# A minibinder interface on 8-oxo-dGTP diphosphatase

The binder covers a surface of 8-oxo-dGTP diphosphatase from Actinomycetes that consists mostly of loops and their adjoining strands. This patch mixes hydrophobic side chains, charged side chains and exposed backbone.

Target sequence: MTGPITTVVAAAVLRQAAQGPPELLMARRTRPEAMRRLWEFPGGKLEPGENARDGVHRELAEELGIQVALGEEICALGENGVPGLGWRLSGTAVMRLFQGELIEGVPWPLQDHDRLDWVPVNPQLLDHPWIPADRPIVEELLRRYA

The binder has 70 residues and three helices. Starting sequence: DAEYRRQYRRAMRRFRRALRRALRKGYSVSEFRDELLERLELNGDQDADPAFYAALQEFIAFLKREAASQ

Predicted starting complex, target first:
Amino acid sequence: MTGPITTVVAAAVLRQAAQGPPELLMARRTRPEAMRRLWEFPGGKLEPGENARDGVHRELAEELGIQVALGEEICALGENGVPGLGWRLSGTAVMRLFQGELIEGVPWPLQDHDRLDWVPVNPQLLDHPWIPADRPIVEELLRRYA
Amino acid sequence: DAEYRRQYRRAMRRFRRALRRALRKGYSVSEFRDELLERLELNGDQDADPAFYAALQEFIAFLKREAASQ
Repeated sequence: MTGPITTVVAAAVLRQAAQGPPELLMARRTRPEAMRRLWEFPGGKLEPGENARDGVHRELAEELGIQVALGEEICALGENGVPGLGWRLSGTAVMRLFQGELIEGVPWPLQDHDRLDWVPVNPQLLDHPWIPADRPIVEELLRRYA
Repeated sequence: DAEYRRQYRRAMRRFRRALRRALRKGYSVSEFRDELLERLELNGDQDADPAFYAALQEFIAFLKREAASQ
């Protein structure tokens, strides 16, 4: 991976369920057309000079109207990652993902998503139409939290 | 009851900010209204968050009035 790299920051926002595994907040894209109605972790592009955790807080507040407590970074492993940078999204983009827990606000899609769902973290999570680059990340979440 | 009013005001501020952003990007009031209506149908459990949804419904009513005055 060489040249200019776009960094996307996002959160795996979890909430405890009364019964069963924790639930993950999933967000369905409206654009571009090729990715329309595919699901992803909520987030967005890191701004110049912005640290990653501040970027996540800004994006979640702006897009979904929520505050989260950020936990550990969910780091990429093996061929799905770019060392020192993050999860591979494309030849020019990486994503840094953080575990998060909802503190305040009602998640509601006011920008680039049209639907949100809270979905149990179990093997059926992989049955959703994820952005293809996100599928290895979902597998790692299942290993950690399922 | 103070918690209900707090959540209502928080939601309303959020919707106003979102409208201002949309207008700066060139969207019309009617287009923003239509997106909110579609997303209301696709999302939400109105019984779970009554203050938020009360604010959303009032904001949609406001957008309908603004669009009609065009």

At the outset, the binder's helices gather around the target loop containing Val106, Trp108, Pro109 and Leu110, which is flanked by the target's acidic Glu104 and Asp114. Every binding outcome is a prediction from a modeled interface, so neither structures nor outcomes are measured. Each mutant is made from the best design so far and compared with it, and only improvements are carried forward.

## Helices 2 and 3 near target Asp114 and Trp108

With L42F, the modeled complex seems about as tightly bound as the starting one. Leu42, on binder helix 2, rests against target Asp114, whereas phenylalanine lies against target Arg115. Binder Tyr53 also gains a hydrogen bond to target Trp108. These changes bring no evident net benefit, and leucine stays.

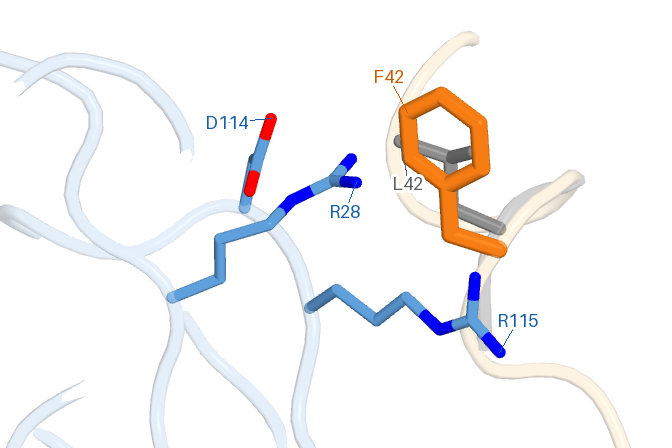
L42F near target Arg28, Asp114 and Arg115, with the old side chain in gray, the new one in orange and target residues in blue. In every panel, a dashed line is a polar contact in that particular model; the text goes by what most predictions agree on, which may be fewer bonds.

The prediction for L56K is a large loss of affinity. Leu56, on binder helix 3, contacts target Trp108, and with lysine there the binder can no longer be placed reliably on the target. A likely cause is the cost of burying a charge where a hydrophobic side chain covers the indole ring.

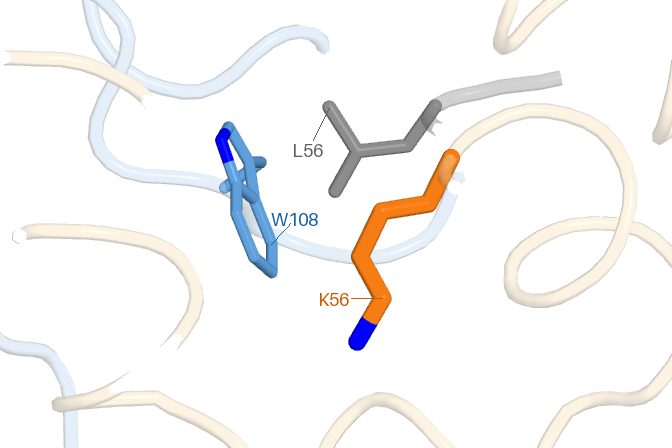
L56K beside target Trp108.

The L42R mutant is predicted to bind worse and is dropped. Arginine replaces leucine's packing against target Asp114 with a salt bridge, but it also comes close to target Arg28 and Arg37. Repulsion from these like charges may outweigh the new pairing, which would explain why uncharged phenylalanine is tolerated here.

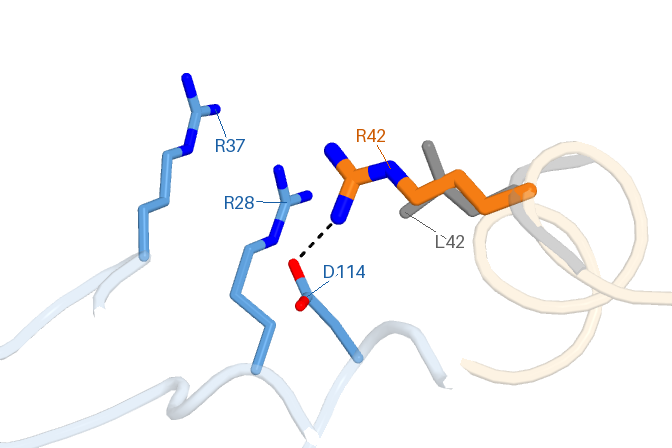
L42R among target Arg28, Arg37 and Asp114.

Between the best design so far and the L40F mutant, the better predicted binder is the existing design. Both leucine and phenylalanine at this helix 2 position only graze target Trp108, so the contacts do not explain the loss.

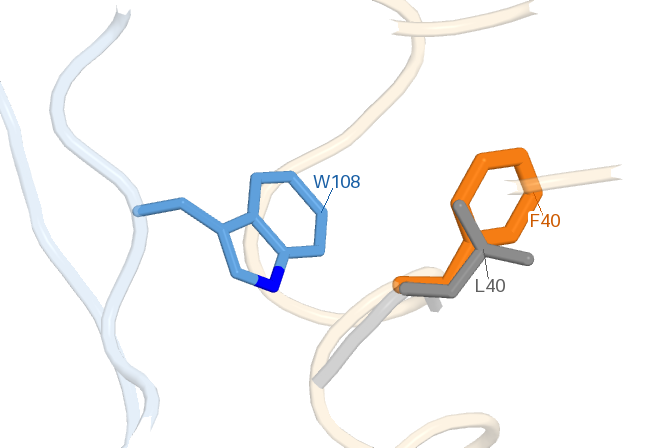
L40F near target Trp108.

## Helix 1 and the binder loop

For R10K, the model predicts essentially unaltered binding. Arg10, on binder helix 1, lies against target Glu104 and forms a salt bridge with it. Lysine keeps the bridge without the packing, which suggests that charge is the more useful feature here. Arg10 is retained.

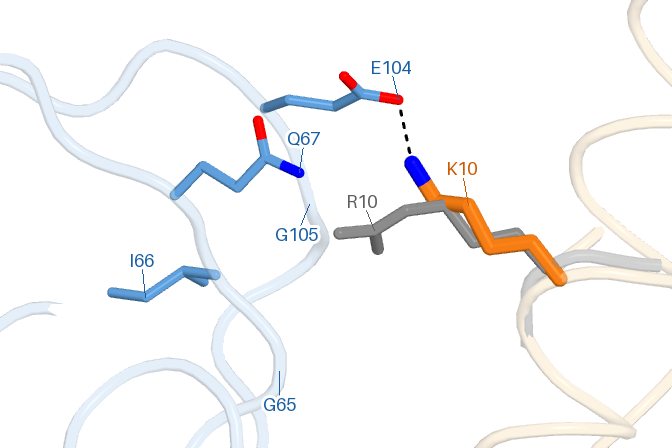
R10K with target Gln67, Glu104 and neighboring residues.

Introduced into the binder, D49I severely compromises predicted affinity. Asp49 sits in the binder loop between helices 2 and 3 and touches target Val106. Although isoleucine might seem a natural partner for valine, the mutant yields no dependable bound arrangement. Its branched, nonpolar side chain may suit the loop's shape or solvent exposure poorly.

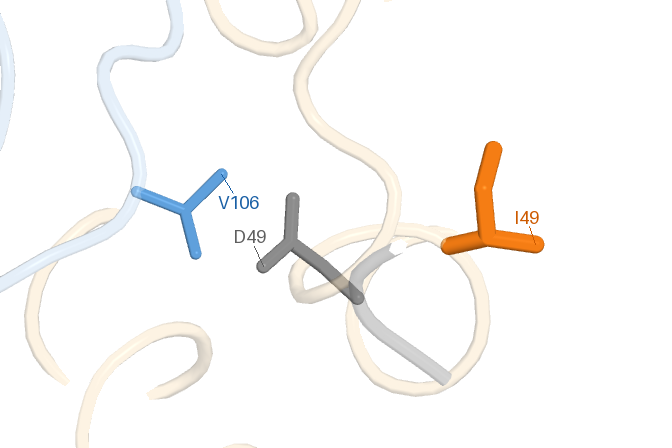
D49I near target Val106, with the mutant laid onto the earlier design's pose.

With D49M, the modeled complex seems far more loosely bound. Again, a design with a defined contact to target Val106 gives way to one whose placement is uncertain. Methionine is flexible and unbranched, so branching alone cannot explain both results, and loss of polarity is a more plausible common cause.

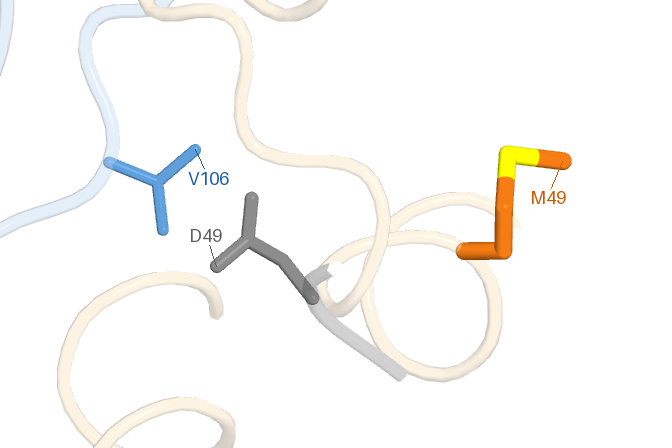
D49M superimposed on the earlier design's pose, beside target Val106.

R21L is predicted to reduce affinity. Arg21, on binder helix 1, donates a hydrogen bond to target Gln111, which leucine merely brushes. Binder Arg39 changes too, losing its packing against target Pro109 and its bond to the Gln111 backbone while gaining one to the Leu110 backbone. The cost may therefore reflect both the missing bond and a disturbed neighbor.

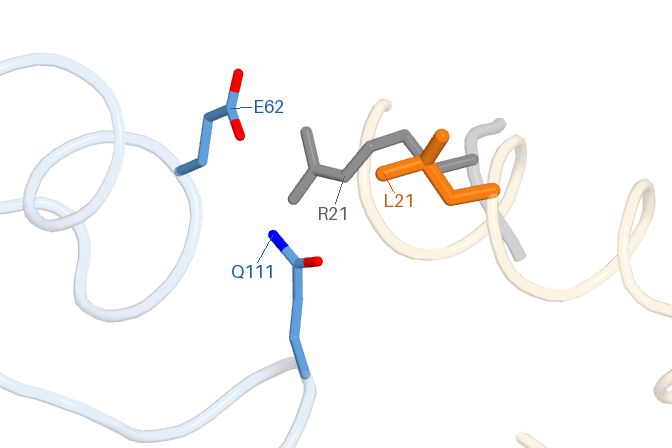
R21L with target Glu62 and Gln111.

## Around the target loop from Val106 to Leu110

The L56Y mutant is dropped, with far worse predicted binding. In place of the contact between binder Leu56 and target Trp108, there is no trustworthy model of the complex. Tyrosine is bulkier than leucine and carries a hydroxyl group. Taken with L56K, this suggests a site that needs a nonpolar side chain of moderate size.

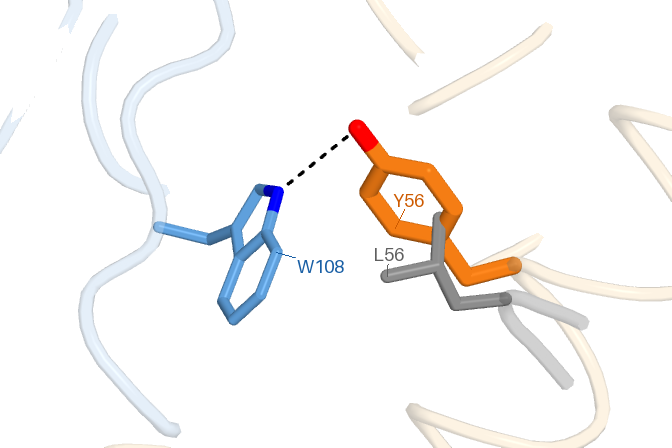
L56Y beside target Trp108.

Of the starting design and the E35M mutant, the better predicted binder is the mutant. Glu35, on binder helix 2, has no persistent target contact, while methionine makes light contact with target Pro109 and Leu110. Replacing a charge with a nonpolar chain beside these hydrophobic residues plausibly helps. Binder Tyr53 also gains a hydrogen bond to target Trp108, although the same bond accompanies no improvement in L42F. E35M is carried forward.

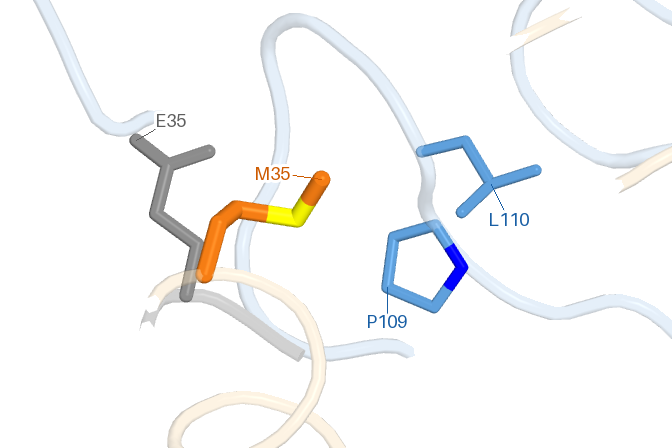
E35M near target Pro109 and Leu110.

For F52L, made on the design that now carries Met35, the model predicts impaired binding. Phe52, on binder helix 3, spans target Val106 and Trp108, but leucine reaches only Trp108. In addition, binder Arg14 loses its bond to the target Val106 backbone and its packing against Trp108, and binder Asn43 loses contact with target Arg115. The broad aromatic ring appears to help seat the surrounding interface.

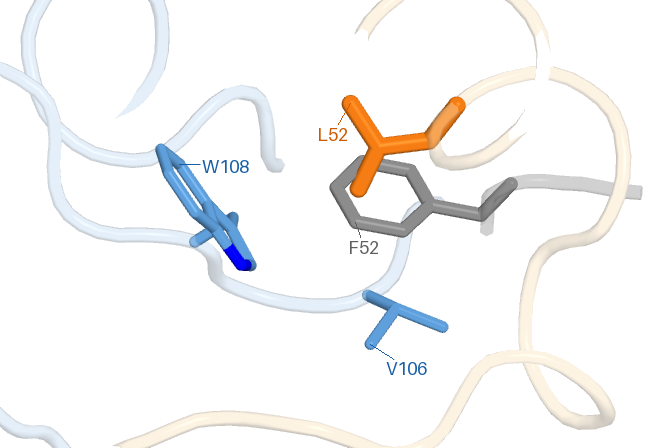
F52L with target Val106 and Trp108.

Placed in the binder, Y53W lowers the expected affinity. Tyr53, on binder helix 3, both lies against target Trp108 and forms a hydrogen bond with it. Tryptophan keeps only the packing, and binder Arg21 loses a bond to the backbone of target Glu62. The lost bonds may contribute, but their effect cannot be separated from that of fitting a larger ring.

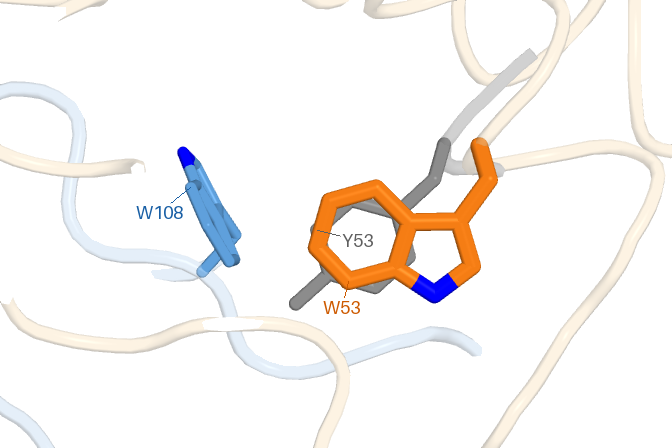
Y53W beside target Trp108.

## The exposed target backbone

With R14N, the modeled complex seems more tightly bound. Arg14, on binder helix 1, forms hydrogen bonds to the backbone of target Glu63, Leu64, Val106 and Trp108, and lies against Leu64, Gly65, Trp108 and Leu110. Asparagine replaces all this with a bond to the target Gly65 backbone, and the bond from binder Tyr53 to target Trp108 disappears.

The contacts alone do not explain the gain. One possibility is that confining a long, charged side chain and stripping away its water costs more than its bonds return. R14N joins E35M in the best design so far.

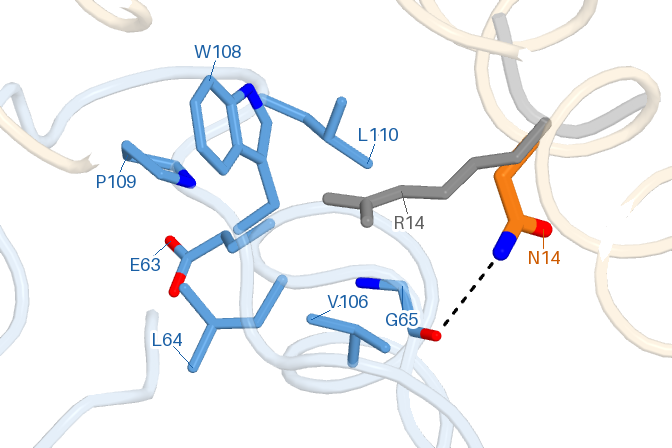
R14N with target Glu63 to Gly65, Val106 and Trp108 to Leu110.

R39K is predicted to be roughly neutral for affinity. Arg39, on binder helix 2, donates hydrogen bonds to the backbone of target Pro109, Gln111 and His113, and rests against Pro109 and Asp114. Lysine preserves these contacts and also touches target Trp108, while binder Gln7 gains a bond to target Glu104. Either long, positively charged donor seems to serve, and arginine stays.

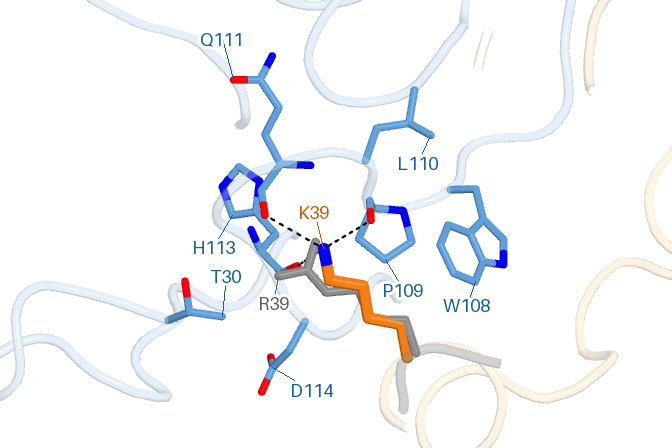
R39K with target Trp108 to Gln111, His113 and Asp114.

The R39L mutant is predicted to bind far worse and is discarded. Leucine fits against target Trp108, Pro109 and Asp114, but its side chain cannot make the backbone hydrogen bonds. Binder Arg21 also loses its packing against target Glu62. Since lysine packs against the same residues as leucine and is tolerated, the hydrogen bonds, the positive charge or both probably account for this position's importance.

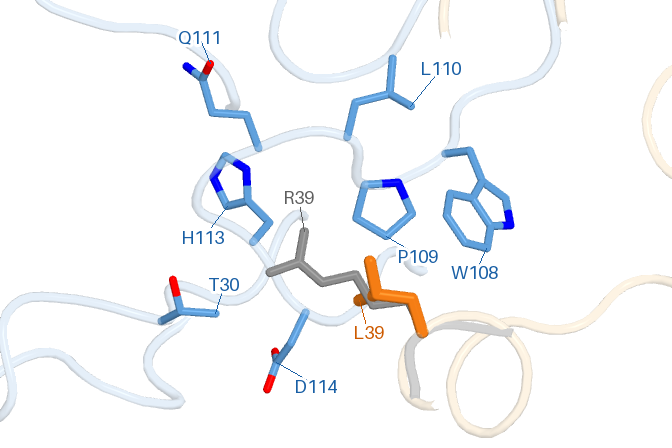
R39L with target Trp108 to Gln111, His113 and Asp114.

## Binder positions outside the contact surface

Between the best design so far and the L23K mutant, neither is clearly the better predicted binder. Position 23, on binder helix 1, makes no lasting target contact as leucine or lysine. This probably explains why a substitution so costly at position 56 has little effect here. The mutation is not kept.

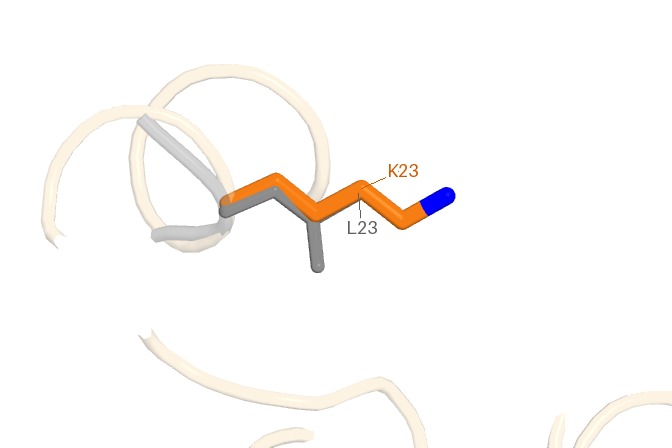
L23K, with no target residue close enough to be drawn.

For V29A, computed binding is about the same. Neither valine nor the smaller alanine on binder helix 2 engages the target consistently, so trimming the side chain removes no interface contact. Val29 remains.

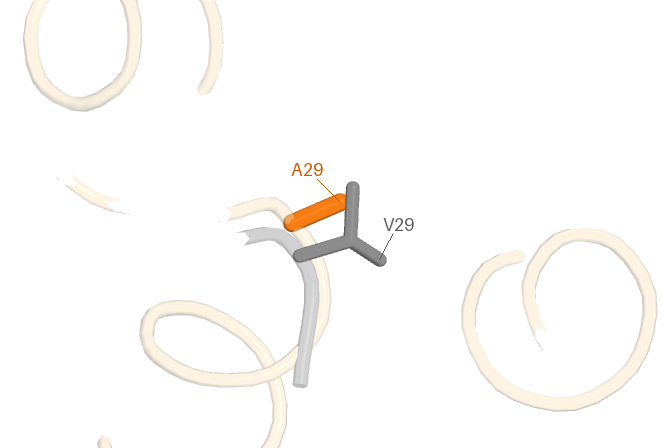
V29A, with no target residue near enough to show.

## Beside target Val106 and Trp108

Introduced into the binder, D49H leaves predicted affinity about where it is, and it is not adopted. Histidine touches target Val106 as aspartate does. Its tolerance suggests that this binder loop position needs polarity more than negative charge. That inference is tentative, because the isoleucine and methionine mutants come from the starting design, without E35M and R14N.

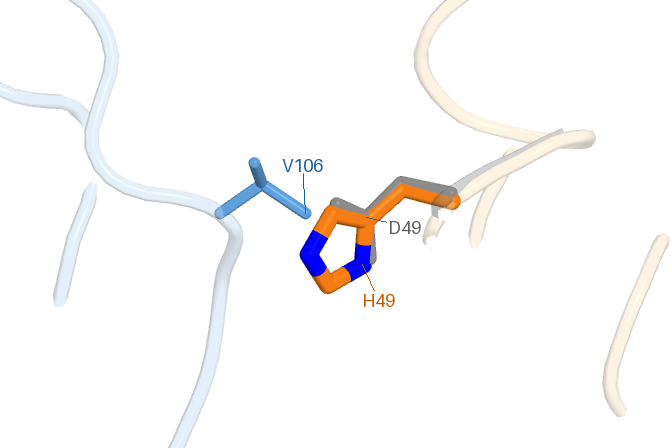
D49H beside target Val106.

With L36F, the modeled complex seems about as tightly bound as before. Leu36, on binder helix 2, only skims target Trp108, whereas phenylalanine makes fuller contact with it. The added packing brings no clear gain, perhaps because other binder residues already cover the ring, and leucine is kept.

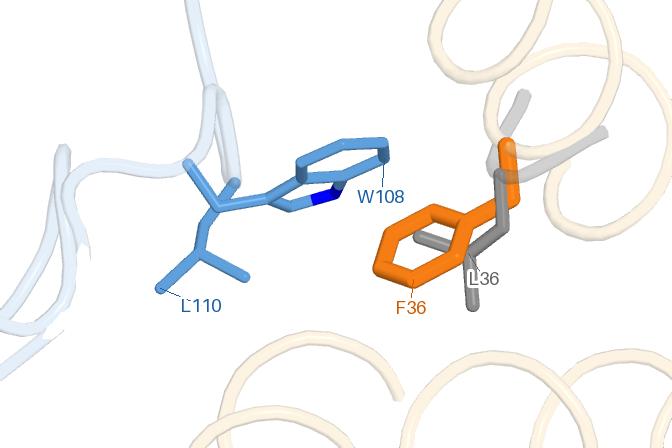
L36F near target Trp108 and Leu110.

## The complete interface

The best design overall carries E35M and R14N. It is predicted to bind better than the starting design, and its interface is modeled with confidence.

Final sequence: DAEYRRQYRRAMRNFRRALRRALRKGYSVSEFRDMLLERLELNGDQDADPAFYAALQEFIAFLKREAASQ

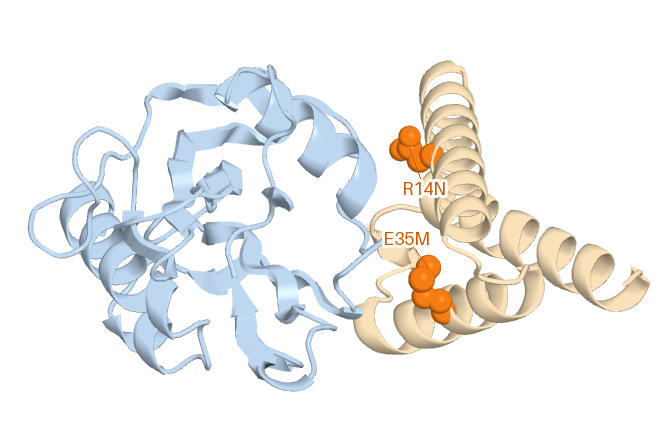
The whole final complex, with the target in pale blue, the binder in pale orange and the side chains changed by R14N and E35M as orange spheres.

The predictions favor a binder that covers the target's hydrophobic loop with closely fitted side chains. Binder Leu40, Phe52, Tyr53 and Leu56 surround target Trp108, with Phe52 also reaching Val106, while binder Phe15 and Ala18 cover target Leu110. Among the residues tried, leucine is preferred at binder positions 40 and 56, phenylalanine at 52 and tyrosine at 53. At the edge of this patch, position 35 does better with methionine than with glutamate.

Around that center, the predictions favor hydrogen bonds to the target backbone. Binder position 39 calls for a long, positive donor, either arginine or lysine, whereas position 14 does better with short, neutral asparagine. Binder Arg21 bonds to target Glu62 and Gln111, and either positive residue at position 10 pairs with target Glu104. Binder Asn43 bonds to the backbone of target Asp114 and Leu116, although no mutant tests its contribution.

The predictions argue against leucine in place of the donors at binder positions 21 and 39, nonpolar side chains at loop position 49, and arginine at 42, close to the target's own arginines. They also disfavor lysine or tyrosine at 56, larger side chains at 40 and 53, and a smaller one at 52. Additional contacts alone do not ensure better predicted binding on this surface, where each side chain's size and polarity appear to matter more.